Target, a MarR-type helix-turn-helix domain-containing protein from Alphaproteobacteria: MEIVALWQKHAALQYSFASYAARRMKLGLTEIACLEQIQVRGPLTPKEIGQHLNLRSGSVTALIDRLEFKGFVERTRRRDDRRSLRVGLTENAFVAAENDMIPLARTLSQIAGSKSTREREVIETFLSQVNDQLQARCVGKKRSGK

Starting design, a 66-residue minibinder: MRKWRAKAEAFSSPEGREKMLRVVDALEDKIDEARENPGEPGAAERVERLLRQVEMQYLMTVLLYQ

The predicted pose of the binder on its target:
Amino acid sequence: MEIVALWQKHAALQYSFASYAARRMKLGLTEIACLEQIQVRGPLTPKEIGQHLNLRSGSVTALIDRLEFKGFVERTRRRDDRRSLRVGLTENAFVAAENDMIPLARTLSQIAGSKSTREREVIETFLSQVNDQLQARCVGKKRSGK
Amino acid sequence: MRKWRAKAEAFSSPEGREKMLRVVDALEDKIDEARENPGEPGAAERVERLLRQVEMQYLMTVLLYQ
Repeated sequence: MEIVALWQKHAALQYSFASYAARRMKLGLTEIACLEQIQVRGPLTPKEIGQHLNLRSGSVTALIDRLEFKGFVERTRRRDDRRSLRVGLTENAFVAAENDMIPLARTLSQIAGSKSTREREVIETFLSQVNDQLQARCVGKKRSGK
Repeated sequence: MRKWRAKAEAFSSPEGREKMLRVVDALEDKIDEARENPGEPGAAERVERLLRQVEMQYLMTVLLYQ
């Protein structure tokens, strides 16, 4: 059983792919990571961006400024609450992602769709458990006696 | 925008629904703002671009969550 080795290779390949896509989009790795978080979760507050990326507020502001200047994100405020700032993807972010990131996502969706319901359940459970472990370690996991 | 809110509400995935509702909420205000300033240069084009953005976000949400 080589699941742990395959997972380690997958993690290394994800880093390499992110670097490749970042260079082609003329972005840094932190900028790509930010776009990915917004893509998966939808528009985020600067606080949420900092939490997901482990960045201090000053660094988050600078990151958003750079991405907005490059045309990949836009700031939105609710009309009834000017403190409720959200940062979302622009159309240009999708145009830029069509070369590398979207084709990969499309292929992965097709691969997942080729699996049986039982197979998808097993894969989803495994990935969810791995995600939980990574998240716990990145954000100061609880020492619940496990 | 009622169309897109209804489509967002229809997601069976709770995570997909939450993402898409965040999208609709964020862009509805921008579209309303653009429509309230029709005399600005390019106001109609801005509304069209924002509506395309909602559609692109929807298609990506379907790809990720359905």

The site spans helices, strands and loops of the target. The binder's second helix runs from the target's Gln39 to Pro43 segment toward the strand carrying Glu74. Its third helix lies across target Leu89 to Phe94 and reaches Ile102 to Ser109. All structures and binding effects here are predicted, and none is measured. Each trial is compared with the parent sequence, the best design up to that point.

The first trial changes Glu36 to Gln in the binder's second helix, and computed binding is essentially unaltered. Glu36 forms a salt bridge with target Arg79, whereas the neutral amide finds no lasting partner. That ion pair seems to be worth little, as is common where water competes for the charges. Glu36 stays.

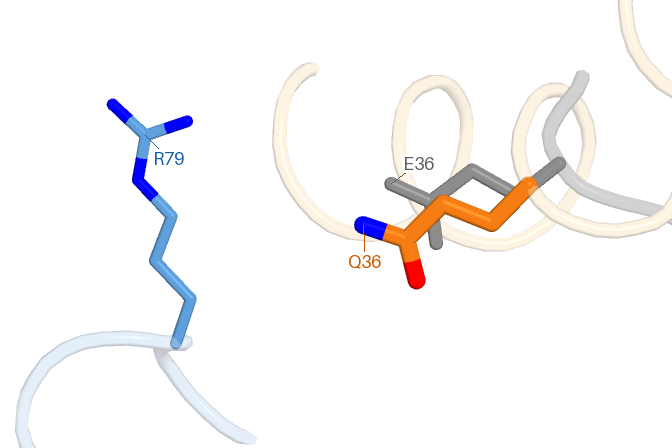
Glu36 to Gln beside target Arg79, with the old side chain gray, the new one orange and the target blue. In every panel, a dashed line is a polar contact in that particular model; the text counts only contacts that most of the models share.

In the Lys19 to Glu variant, predicted recognition of the target is far poorer than in the parent sequence. Lys19, early in the second helix, hydrogen-bonds to the backbone of target Gln39 and lies against Val40, Arg41 and Gly42. With glutamate, the binder has no reliable placement. A lysine can donate a hydrogen bond to a backbone carbonyl and a carboxylate cannot, which may explain the loss. We keep Lys19.

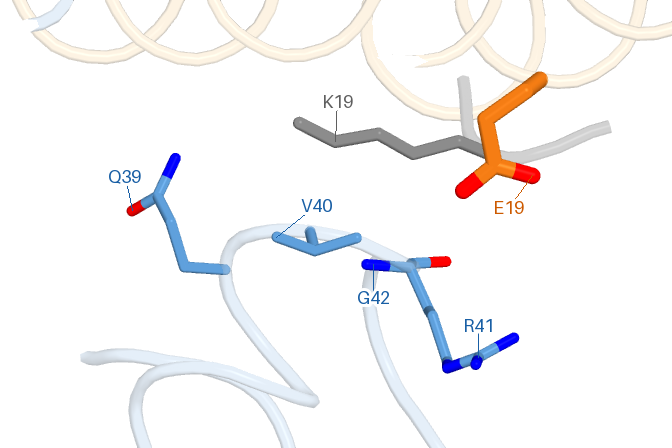
Lys19 to Glu, with target Gln39, Val40, Arg41 and Gly42.

In the binder's third helix, Arg52 to Leu is predicted to reduce binding. The salt bridge to target Glu91 goes, and leucine puts nothing in its place. Farther along, binder Met56 and Met60 come away from target Phe94, and Met60 also leaves Gln39. The arginine probably helps seat this helix, and it is retained.

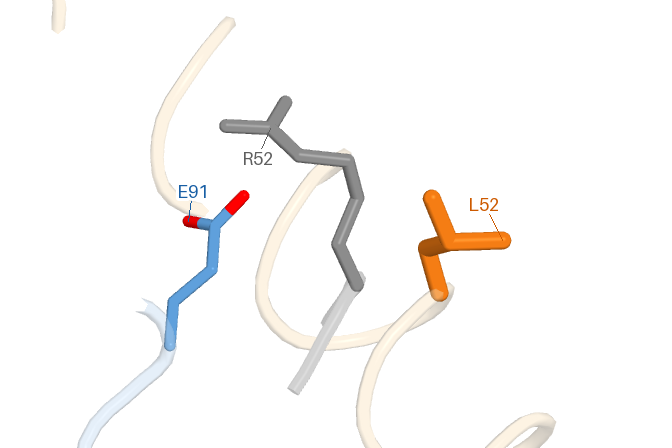
Arg52 to Leu, with target Glu91.

For Lys30 to Gln, in the second helix, expected affinity is about unchanged. Glutamine still rests on target Thr76 but gives up both the packing and the salt bridge with Glu74. Binder Arg49 now pairs with that glutamate, perhaps compensating. The mutation is not carried forward.

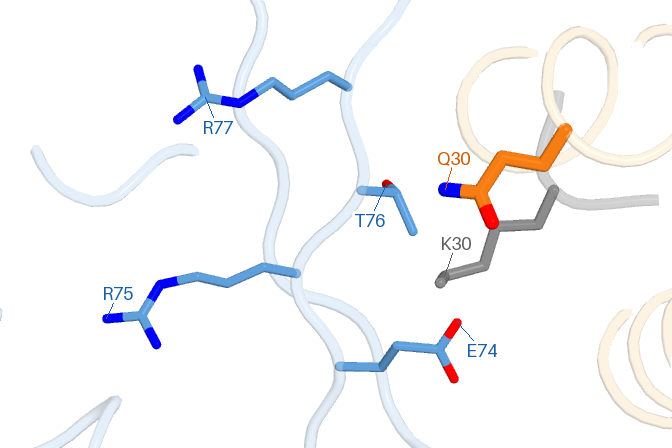
Lys30 to Gln, with target Glu74 through Arg77.

Changing Leu63 to Ala leaves computed binding much as it was. This leucine, near the end of the third helix, covers target Ala105, Arg106 and Ser109, while alanine makes only a backbone hydrogen bond to Ser109. Nearby, binder Leu64 picks up target Val40, and binder Met60 loses target Gln39. The large side chain appears dispensable, but with no gain the parent sequence stands.

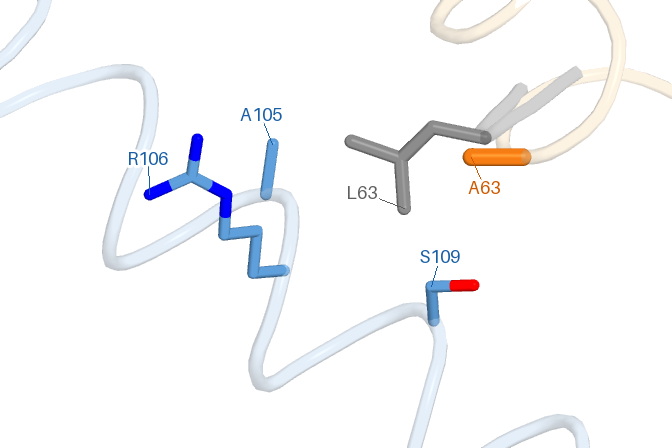
Leu63 to Ala, with target Ala105, Arg106 and Ser109.

The Met60 to Thr variant is predicted to recognize the target about as well as the parent sequence. From the third helix, methionine spans target Gln39, Phe94 and Ile102. The shorter threonine reaches only Phe94, suggesting that the other contacts can be spared. Met60 remains.

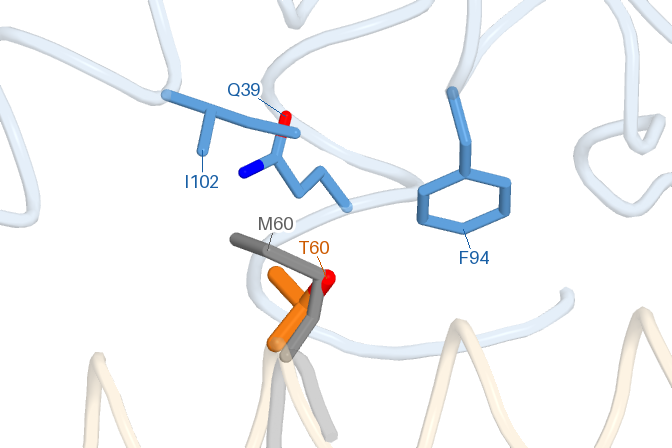
Met60 to Thr, with target Gln39, Phe94 and Ile102.

One turn earlier in that helix, Gln57 to Asn boosts predicted binding. Both amides lie against target Phe94, so the local contacts do not explain the gain. Elsewhere, binder Arg49 forms a salt bridge with target Glu74, and binder Arg52 settles against target Glu91. A side chain shorter by one methylene may let the helix sit more comfortably. Asn57 enters the parent sequence.

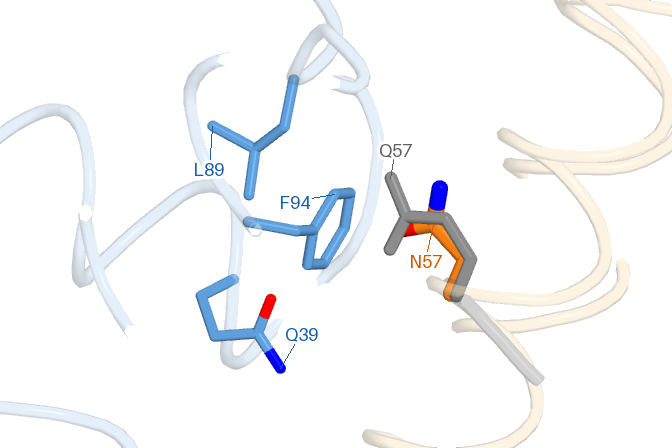
Gln57 to Asn, with target Gln39, Leu89 and Phe94.

With Met60 to Phe, expected affinity is compromised. The ring keeps target Gln39 and Ile102 and adds Ala105, but it loses Phe94, and binder Leu64 comes off target Gln39. Since threonine holds on to Phe94 and is tolerated, I would suspect either that lost contact or the rigid bulk of the ring. We keep methionine.

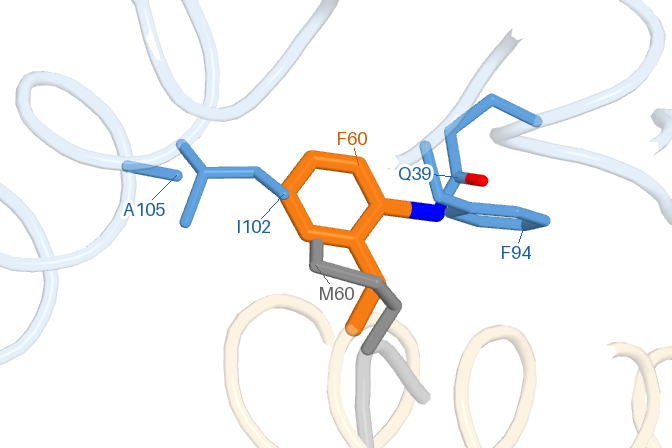
Met60 to Phe, with target Gln39, Phe94, Ile102 and Ala105.

Gln53 to His, also in the third helix, gives weaker computed binding. In the current parent sequence, Gln53 hydrogen-bonds to target Glu74 and lies over Thr90 and Glu91. Histidine keeps Thr90 but trades the others for Phe94 and a hydrogen bond to the Leu89 backbone. Binder Arg49 also loses its bridge to Glu74, and binder Arg52 its packing on Glu91. The new contacts apparently cannot repay those losses, and histidine is set aside.

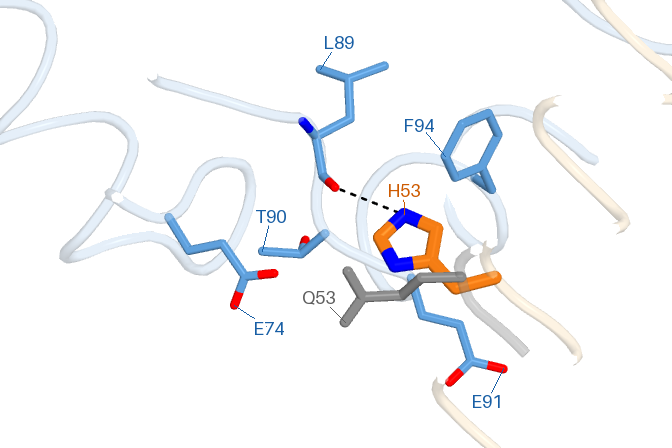
Gln53 to His, with target Glu74, Leu89, Thr90, Glu91 and Phe94.

In the Arg22 to Asn variant, modelled recognition is far poorer than in the parent sequence. Arg22 reaches from the second helix to hydrogen-bond with the backbone of target Pro43 and form a salt bridge with Glu48. Asparagine, short and neutral, only grazes Pro43. Both reach and charge probably matter, though this mutation cannot separate them. Arg22 stays.

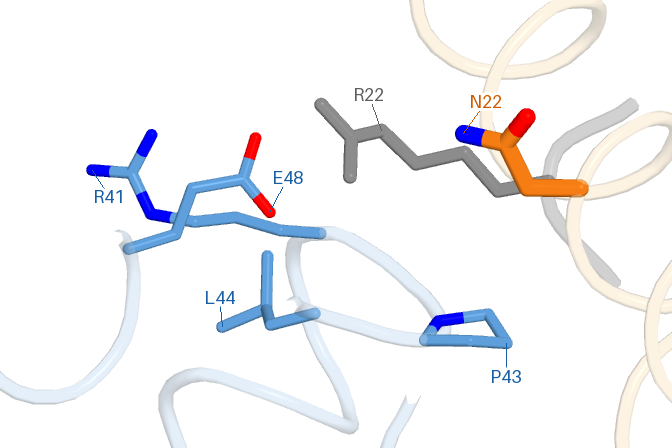
Arg22 to Asn, with target Arg41, Pro43, Leu44 and Glu48.

Back in the third helix, Gln53 to Glu is predicted to strengthen binding. Glutamate keeps the packing on target Thr90 and Glu91 and adds a hydrogen bond to the Glu91 backbone, although it now sits near the like charge of Glu74. The second helix adjusts too: binder Lys19 gains contact with target Val40, binder Lys30 bonds to the backbone of target Arg75, and binder Asp29 exchanges a bond to the target's Arg79 backbone for a salt bridge with Arg86. Together these seem to outweigh the repulsion and the loss of binder Arg52's packing on Glu91. Glu53 is carried forward.

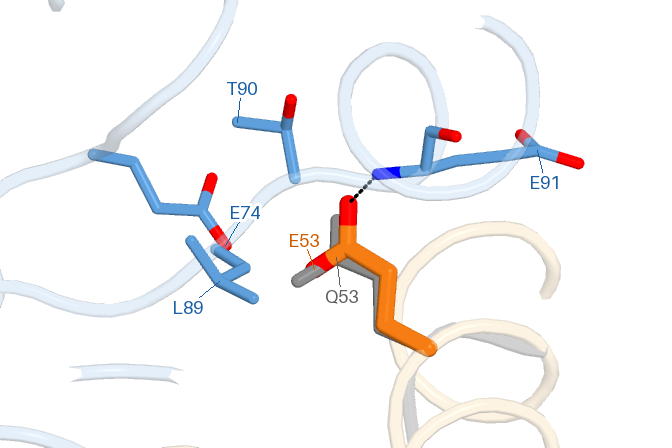
Gln53 to Glu, with target Glu74, Leu89, Thr90 and Glu91.

For Glu53 to Arg, expected affinity falls. Arginine turns the repulsion from target Glu74 into a salt bridge, but abandons Thr90 and Glu91. The links from binder Asp29 to target Arg86 and from binder Lys30 to target Arg75 also go. Across the residues tried here, fitting against both Thr90 and Glu91 seems to matter more than complementing the nearby charge. Glu53 is retained.

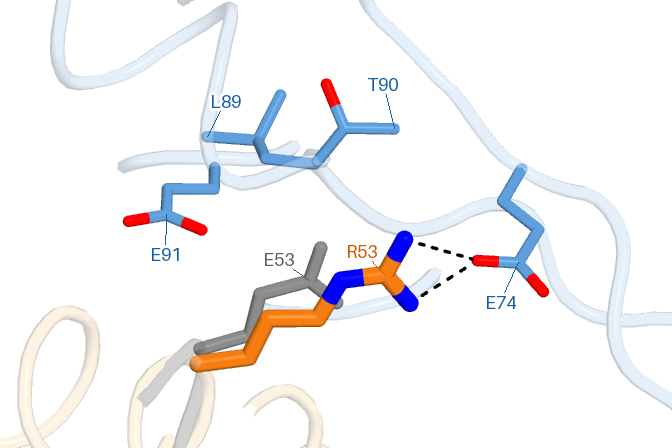
Glu53 to Arg, with target Glu74, Leu89, Thr90 and Glu91.

Lys19 to Glu, now tried alongside Glu53 and Asn57, gives much weaker computed binding. Lysine still holds the target's Gln39 backbone and lies along Val40 to Gly42, and the glutamate variant again cannot be placed with any certainty. The gains in the third helix evidently do not cover for it, so Lys19 remains.

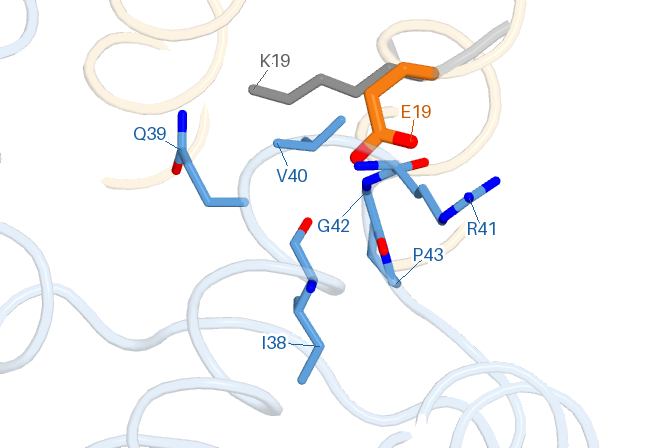
Lys19 to Glu, laid onto the earlier design's pose, with target Ile38 through Pro43.

The Leu27 to Val variant has predicted recognition roughly equal to that of the parent sequence. Leu27, in the second helix, only brushes target Glu74, and valine makes no persistent contact. Binder Lys19 gains a hydrogen bond to target Gln39 while leaving Gly42, and binder Lys30 loses its bond to target Arg75. The position looks peripheral to the interface, and leucine stays.

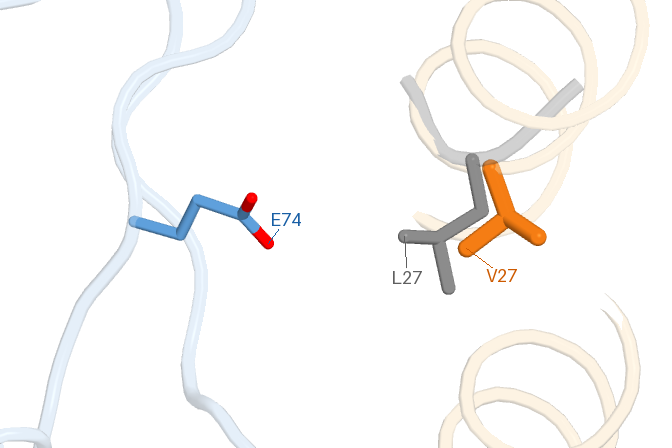
Leu27 to Val, with target Glu74.

At the neighbouring binder position, Ala26 to Phe boosts modelled binding. Alanine touches only target Pro43, whereas the ring also reaches Thr76, Arg86, Val87 and Gly88. Along the same helix, binder Asp29 gains a salt bridge with target Arg83, and binder Glu33 a hydrogen bond to the backbone of target Arg77. The ring probably buries a surface that a methyl group leaves uncovered. Phe26 joins the parent sequence.

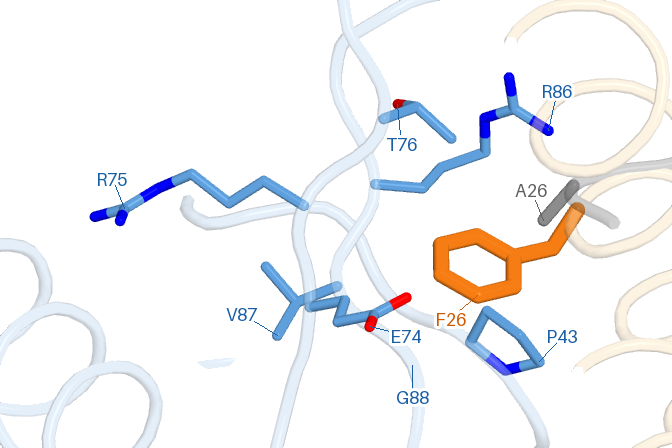
Ala26 to Phe, with target Pro43, Glu74 through Thr76, and Arg86 through Gly88.

With Asn57 to Gln, which restores the starting residue, expected affinity is lower. Either side chain rests on target Phe94, and the variant even gains a salt bridge from binder Lys30 to target Glu74, so the contacts do not account for the result. Still, the preference for asparagine holds in two backgrounds, and we keep it.

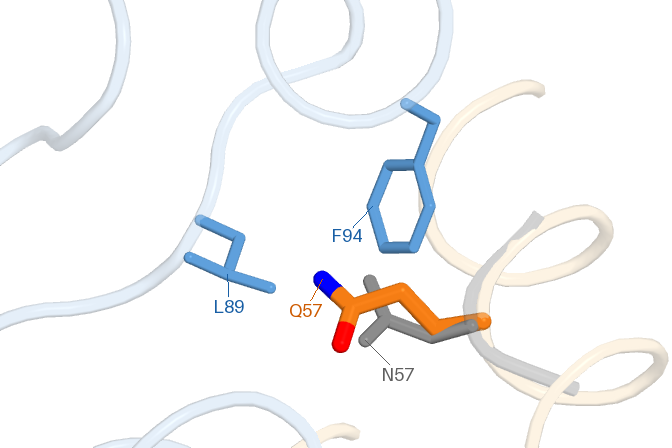
Asn57 to Gln, with target Leu89 and Phe94.

The best design combines Ala26 to Phe, Gln53 to Glu and Gln57 to Asn, and is predicted to bind far better than the starting one: MRKWRAKAEAFSSPEGREKMLRVVDFLEDKIDEARENPGEPGAAERVERLLREVEMNYLMTVLLYQ

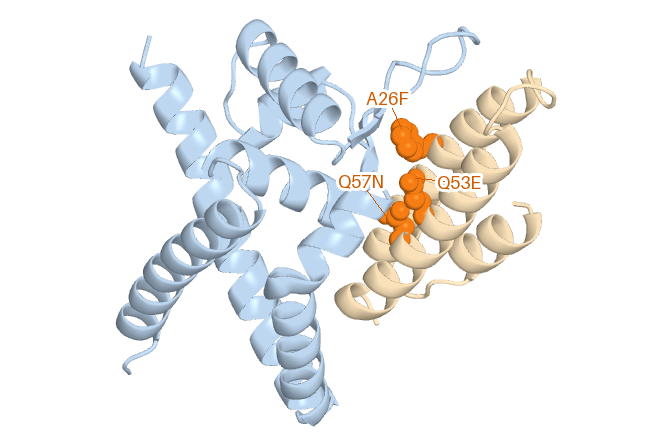
The final complex, with the target pale blue, the binder pale orange and the side chains that differ from the start as orange spheres.

On the binder's second helix, the predictions favor long, positive hydrogen-bond donors: Lys19 for the backbone of target Gln39, and Arg22 for the target's Pro43 backbone and Glu48. They also favor an aromatic ring at 26, spread between target Pro43, Thr76 and Arg86 to Gly88. On the third helix they favor Arg52 paired with target Glu91, glutamate at 53 against target Thr90 and Glu91, and both the short amide Asn57 and a flexible or small residue at 60 against target Phe94. Binder positions 27, 30, 36 and 63 each tolerate the one substitution tried. The changes to avoid are above all glutamate at 19 and asparagine at 22, then leucine at 52, histidine or arginine at 53, glutamine at 57 and phenylalanine at 60.